Student: The target is a MerR family transcriptional regulator from Rhizobiaceae.

Target sequence: MDDAARLNADRTSEPKALHSARKMPQIGLPDRLPPEPLTIADMAELFGVTHRTLHFYEEKGLISSERAGAMRVYGHDDVTRMAVVSACREGGMPVAVIQDMLGAMDEAATPEQADAIFRDTLVSCKRELTAGISTIRRQMQQIENLLNQVVPDHPAADETHPALTEREIQCLKMMADGLSIERIAAAFAITPLEADALEKDVIARLGAANRSQSIAKALIAGLISD

Starting binder sequence: MSEEERRNELLQRLAEELVRKGSELLGIPPSPELKAYASLAVSLRFGSGFTEDEVRRLREVLEEFAKDEENRRALEKFVAFVEEVLDAL

In silico complex, binder last:
């Protein structure tokens, strides 16, 4: 009686667990997993990510959680999925590509089809990354070639300590943060033409040749505190 | 656009790309100190725009930045990256 009941329970449990785990690639998993259920803190520690990153991934549908009261909890199938997501993100794969890949894998009829989708996505992303790196290196080489053709100008006369206005200091801080002329214009409620002139005035007052030099000279002068 | 303005624009773009790619590849956040170093490195390689006094003062700024161990490690990685990229050109 007890042996027959135990055998029936084992058969019922095994098929469900095997099917669920088999469709996800088993990559990037730690040697030992914490017991289920895992909290968001457990997931964050396990994968070396912030809680904010886990919330973002859930918002994008890359992972999911269940509720135990008010708390988000995760099972080992969720860990397996997060391991795939984490490995892809470390490899530089865009979130949108991961979303499409996981969606297609979830709809695959067999684990072999899911593996093929995963493999094909990785190959495609590697090709795109390789092409992107090659493009950037060609762009840098072209800039180098152009620089070698341009006769160096005489340095501008040394700048002294001009008093920057509060407005100019604010502009300088936005330049240091990498804001475009359009975003600086929006922040000051002025036209892009006016923002460009303001930036050029700031650059000139610092005795710089361009925005990048002005940031360095502002640091030297102690004008950047953020 | 004058030849001087084009040259200054090209140098700026190179410095900005060094920071963007370096931060991405090395996993370090950009900072004004890394941006300042990139601008100096590009200026020394391809032209002038810093006096000897400004170079010395920038070195002092970077030394102060590097007193924090995390900043020191980030700066060392970034310097090595910039040198590798500029030497390959």
């Amino acid at each position: 009686m007890d042996d027959a009941a135990r055998l029936n329970a084992d058969r019922t449990s095994e098929p469900k667990a095997l099917h669920s785990a088999r469709k996800m690639p088993q990559i990037g998993l730690p040697d030992r997993l914490p017991p289920e259920p895992l909290t968001i803190a457990d997931m964050a520690e396990l994968f070396g990510v912030t809680h904010r990153t886990l919330h973002f991934y859930e918002e994008k549908g890359l992972i999911s959680s269940e509720r135990a009261g008010a708390m988000r909890v995760y099972g080992h199938d969720d860990v397996t999925r997060m391991a795939v997501v984490s490995a892809c993100r470390e490899g530089g794969m865009p979130v949108a590509v991961i979303q499409d890949m996981l969606g297609a894998m979830d709809e695959a009829a067999t684990p072999e089809q899911a593996d093929a989708i995963f493999r094909d996505t990785l190959v495609s992303c590697k090709r795109e990354l390789t092409a992107g790196i090659s493009t950037i290196r060609r762009q840098m080489q072209q800039i180098e070639n152009l620089l070698n053709q341009v006769v160096p100008d005489h340095p501008a006369a040394d700048e002294t300590h001009p008093a920057l206005t509060e407005r100019e200091i604010q502009c300088l801080k936005m330049m240091a943060d990498g804001l475009s002329i359009e975003r600086i214009a929006a922040a000051f409620a002025i036209t892009p033409l006016e923002a460009d002139a303001l930036e050029k005035d700031v650059i000139a007052r610092l005795g710089a040749a361009n925005r990048s030099q002005s940031i360095a000279k502002a640091l030297i002068a102690g004008l950047i505190s953020d | 656009m004058s030849e001087e303005e084009r040259r200054n624009e090209l140098l700026q773009r190179l410095a900005e790309e060094l920071v963007r790619k370096g931060s991405e590849l090395l996993g370090i956040p950009p900072s004004p100190e890394l941006k300042a170093y990139a601008s100096l490195a590009v200026s020394l390689r391809f032209g002038s725009g810093f006096t000897e006094d400004e170079v010395r003062r920038l070195r002092e700024v970077l030394e102060e930045f590097a007193k924090d161990e995390e900043n020191r490690r980030a700066l060392e990685k970034f310097v090595a990256f910039v040198e590798e990229v500029l030497d390959a050109l």

Tutor: All structures and binding effects discussed here are computed, and none has been measured.

Student: What does K35I do, in the binder's second helix?

Tutor: The starting binder has no reliable placement, so K35 has no contacts to cite. The variant ranks higher and becomes the baseline. I35 rests against target S212 and I215, which suggests this patch suits a branched hydrophobic side chain better than a charged one.

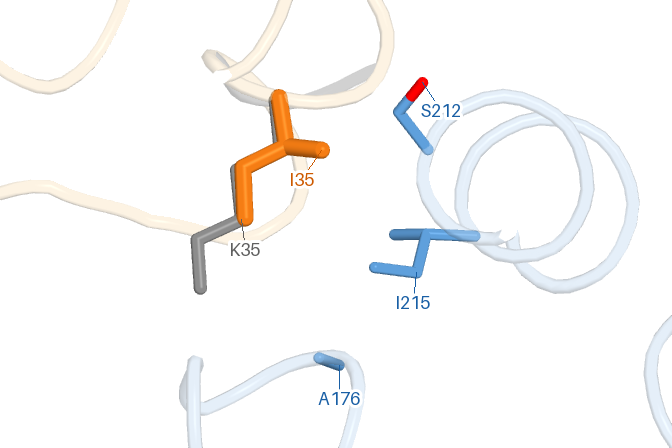
K35I near target A176, S212 and I215, with the old side chain gray, the new one orange and target residues blue. Each close-up shows one of several predicted models, with close polar atoms joined by dashes; the text goes by what most predictions agree on, which may be fewer bonds.

Student: What about Q12D with E33H? In helix 1, Q12 touches target N210 and R211 and hydrogen-bonds to the R211 backbone. In helix 2, E33 meets target L219 and lies near the like-charged D226.

Tutor: The pair is expected to enhance affinity, and both carry forward. D12 still touches N210 and hydrogen-bonds to target S212, including its backbone. H33 keeps L219 without the charge repulsion. Either change could be responsible.

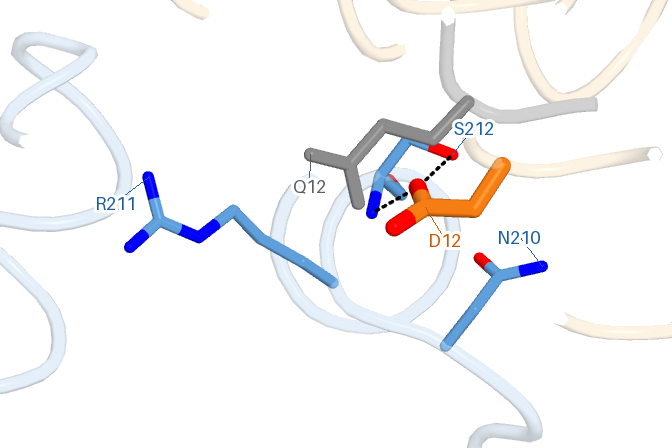
Q12D with target N210, R211 and S212.

Student: Binder K77, in helix 4, sits near another positive charge, target R89. How does K77E fare?

Tutor: It ranks about level, so K77 stays. E77 has no lasting partner. Binder L26 gains a backbone hydrogen bond to R89, and binder E70 touches target T50 and R52, without evident benefit.

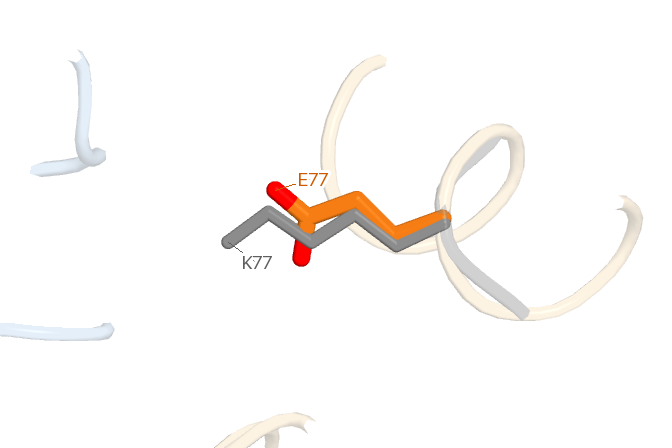
K77E, with no target residue close enough to draw.

Student: And D68E? The binder's loop residue D68 forms a salt bridge with target R52.

Tutor: The predicted effect is neutral, and the baseline stands. The longer E68 loses the bridge, so that pairing probably contributes little.

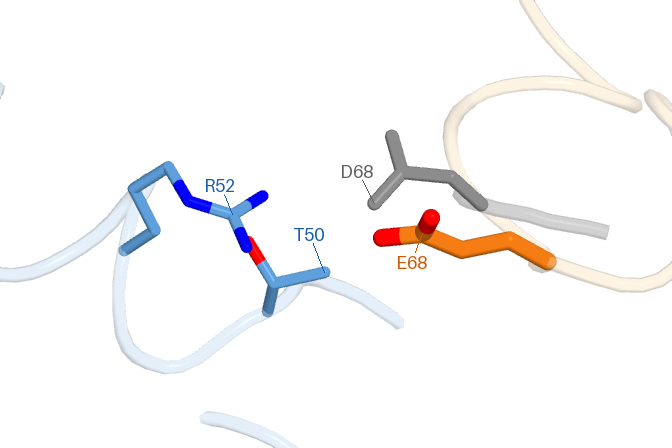
D68E with target T50 and R52.

Student: In binder helix 1, E4 lies near the similarly acidic target D153. What happens with E4I?

Tutor: Expected affinity is essentially unchanged, so E4 remains. Isoleucine removes the repulsion but finds nothing to hold.

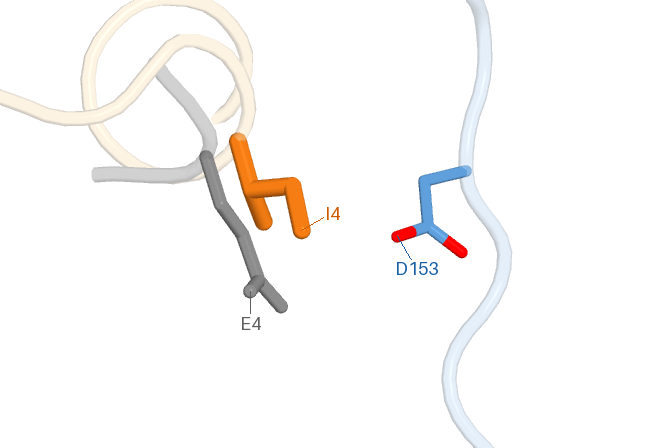
E4I with target D153.

Student: How about E70D in helix 4, where binder E70 makes a salt bridge with target R89?

Tutor: The ranking hardly moves, and E70 is retained. The shorter aspartate has no persistent contact, so this bridge also seems dispensable.

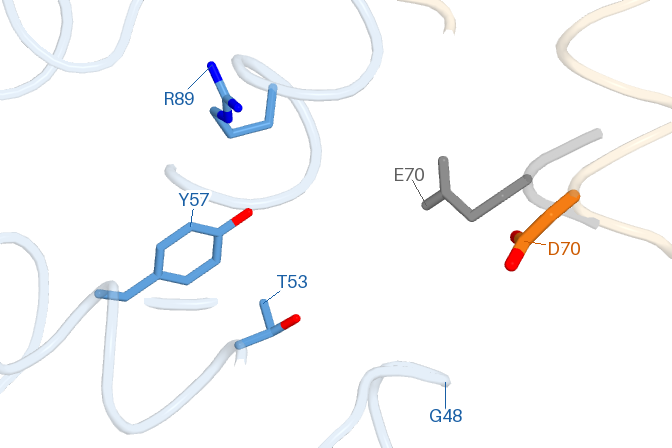
E70D with target G48, T53, Y57 and R89.

Student: What if R45K, E60A and K67L come together? R45, in helix 2, forms a salt bridge with target E144. The other two, in helix 3, have no regular target partners.

Tutor: This variant ranks higher, and all three enter the baseline. None of the new side chains holds the target, but the binder repositions and its G49 gains a backbone hydrogen bond to target Q213. The benefit may be indirect, and no single mutation can claim it.

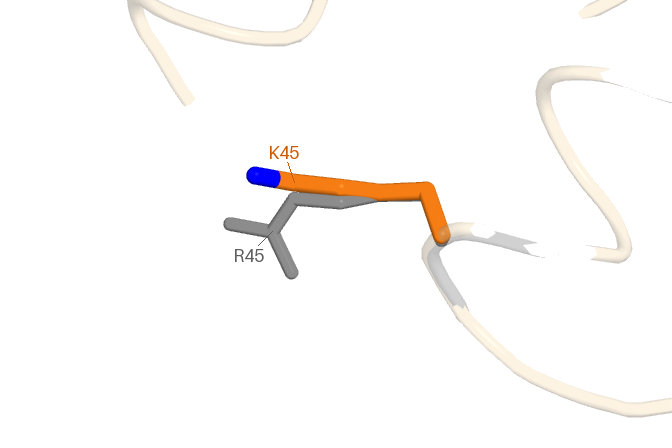
R45K, with no target residue within drawing range.

Student: What of F50L with L58I? The binder's loop residue F50 lies against target Q213, A216 and K217, while L58 in helix 3 meets target I220.

Tutor: The predicted effect is strongly negative, so both are dropped. The binder no longer has a dependable placement. Leucine lacks the broad aromatic face, and isoleucine branches closer to the backbone. Either could spoil the fit despite staying hydrophobic.

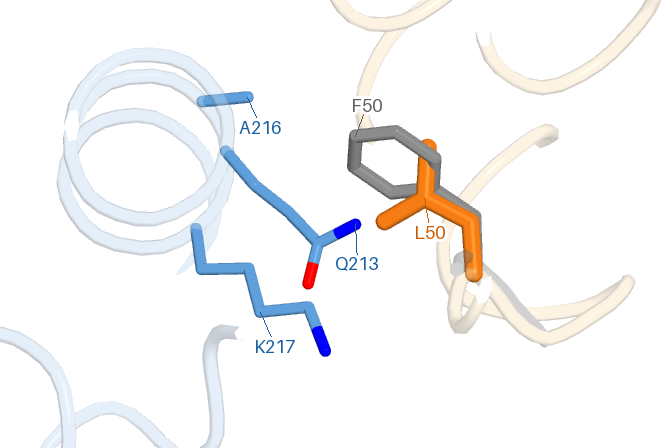
F50L with target Q213, A216 and K217.

Student: N8, in binder helix 1, touches target A209 and has a backbone hydrogen bond with target N210. What does N8L do?

Tutor: It is expected to reduce affinity, and N8 stays. The binder shifts, yet L8 keeps both interactions, so the contacts do not explain the loss.

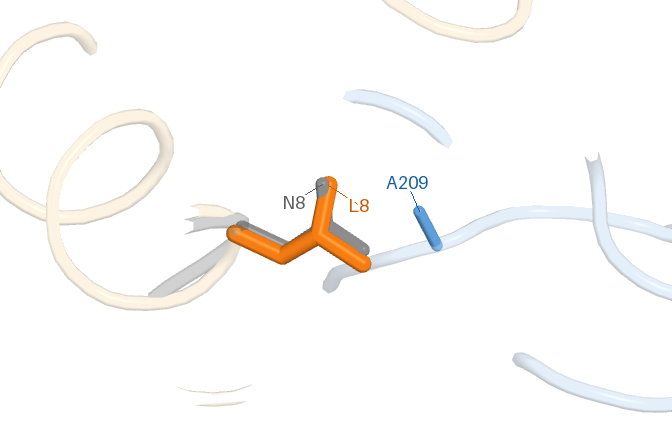
N8L with target A209.

Student: And N8A, G49M and F65S together? N8 has those same contacts, loop residue G49 makes backbone hydrogen bonds with target Q213 and K217, and F65 in helix 3 grazes target D226.

Tutor: The combination ranks lower and is set aside. A8 and S65 preserve the old contacts, but M49 bonds only to Q213. As the binder moves, its F50 and E54 lose their packing against K217, while its first helix picks up target M140 and V150. The loop may need glycine's flexibility, though G49M is not isolated here.

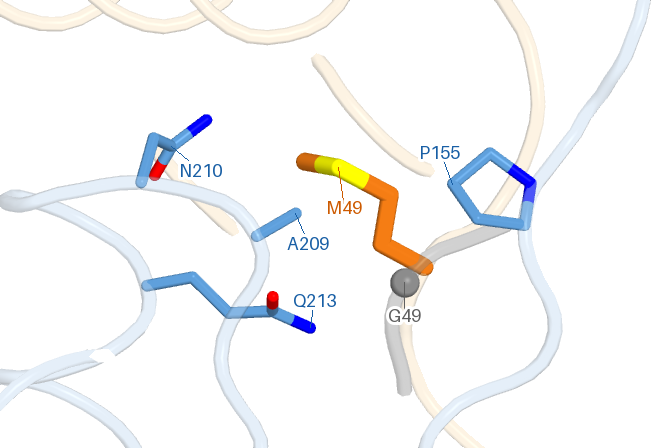
G49M with target P155, A209, N210 and Q213.

Student: In binder helix 2, P32 nestles against target A176 and L219, and H33 also meets L219. How do P32I and H33L fare?

Tutor: They are expected to reduce affinity sharply, and neither is kept. No trustworthy binding arrangement emerges. Proline's compact, rigid ring or histidine's polar ring may matter more than added hydrophobic surface.

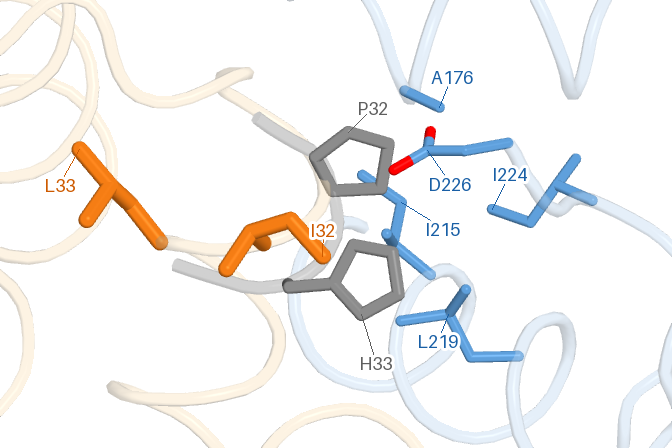
P32I and H33L with target A176, I215, L219, I224 and D226.

Student: What about P32S with G49T, starting from those same proline contacts and glycine backbone bonds?

Tutor: That variant ranks far lower, leaving the baseline intact. S32 only skims the patch around target A176 and L219, and T49 loses the backbone bonds. The binder shifts, its E54 slips off target K217, and helix 1 reaches target M140, I143 and L147. Every variant replacing P32 or G49 has ranked lower, hinting that their backbone shapes matter, although each carried other mutations.

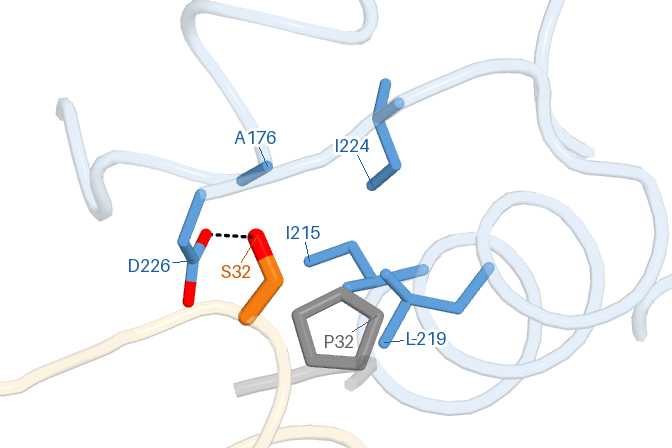
P32S with target A176, I215, L219, I224 and D226.

Student: Binder L11, in helix 1, has no consistent contact with the target. What comes of L11N?

Tutor: The predicted effect is positive, making this the baseline. The binder moves, but N11 has no stable partner either, so the contacts leave the gain unexplained.

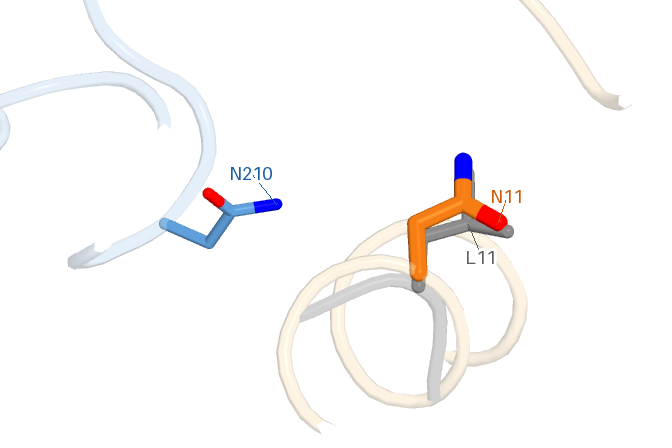
L11N with target N210.

Student: How about A15K with V61Q? A15 in helix 1 brushes target S212, and V61 in helix 3 presses against target L219.

Tutor: Expected affinity falls steeply, so both are discarded. The binder cannot be placed with confidence. Lysine may crowd a tight spot, or glutamine may put a polar group where L219 favors a hydrophobic neighbor.

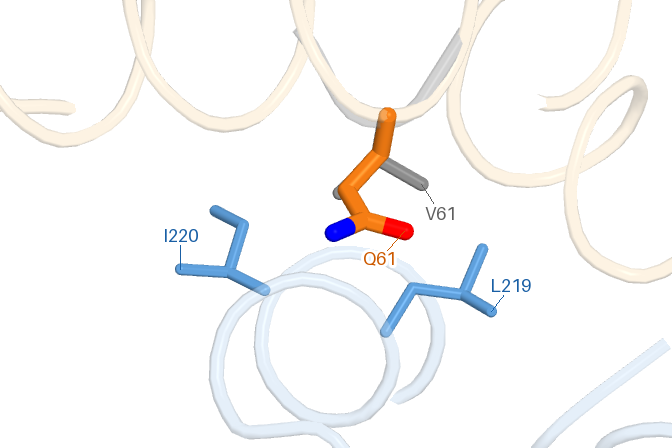
V61Q with target L219 and I220.

Student: And L44Q with S48G? Neither binder L44, in helix 2, nor S48, in the following loop, holds onto the target.

Tutor: The variant ranks higher, and both are adopted. Q44 remains unengaged, while G48 makes a backbone hydrogen bond with target Q213. The binder shifts, and its E54 loses packing against target K217. Glycine may let the loop turn toward Q213, but L44Q could also contribute.

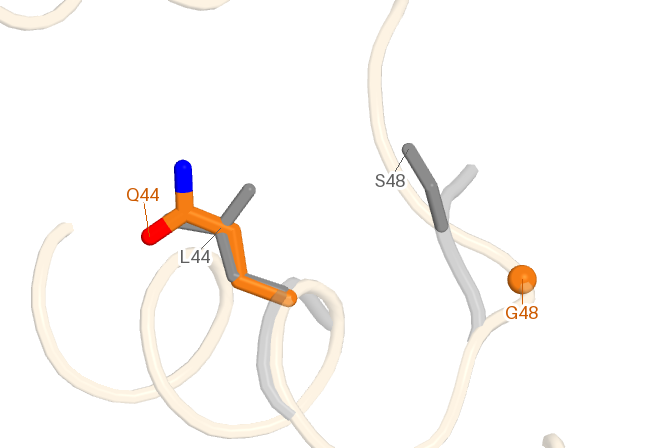
S48G and L44Q, with no target residue near enough to draw.

Student: Which design is best overall?

Tutor: That last baseline, which ranks far higher than the start and has a confidently predicted interface. It carries L11N, Q12D, E33H, K35I, L44Q, R45K, S48G, E60A and K67L.

Its sequence: MSEEERRNELNDRLAEELVRKGSELLGIPPSPHLIAYASLAVSQKFGGGFTEDEVRRLRAVLEEFALDEENRRALEKFVAFVEEVLDAL

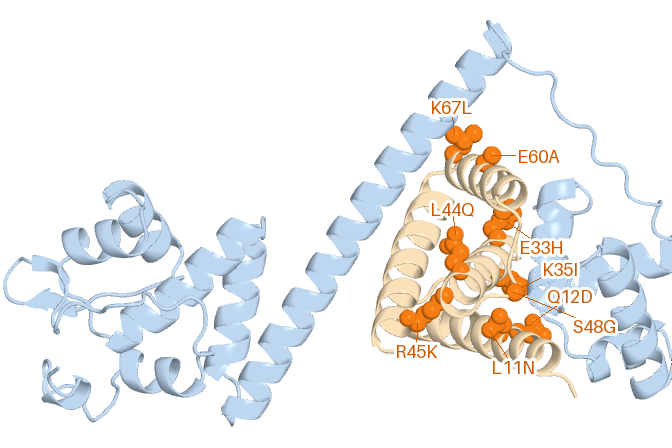
The whole final complex, with the target pale blue, the binder pale orange and side chains that differ from the start as orange spheres.

Student: What does this target want from a binder?

Tutor: The predictions favor closely fitted hydrophobic side chains along the target helix from R211 to I220. Binder I35 covers S212 and I215, the small A36 meets A216, and P32 sits against A176, L219 and I224. The binder's aromatic F50 spans target Q213, A216 and K217, while its L58 and V61 meet I220 and L219 respectively.

Polar groups complete the modelled interface. Binder N8 and D12 engage target A209 through S212, with D12 hydrogen-bonding to S212. Binder S39 and the backbone of the flexible G48 bond to target Q213. Binder H33 hydrogen-bonds to target D226, and binder E54 forms a salt bridge with target K217.

The predictions argue against replacing the binder's N8, P32 or G49, reshaping F50 and L58, or putting long polar side chains at 15 and 61, though only N8 was changed alone. Adjusting outlying charges near target R52, R89 and D153 brings no predicted gain.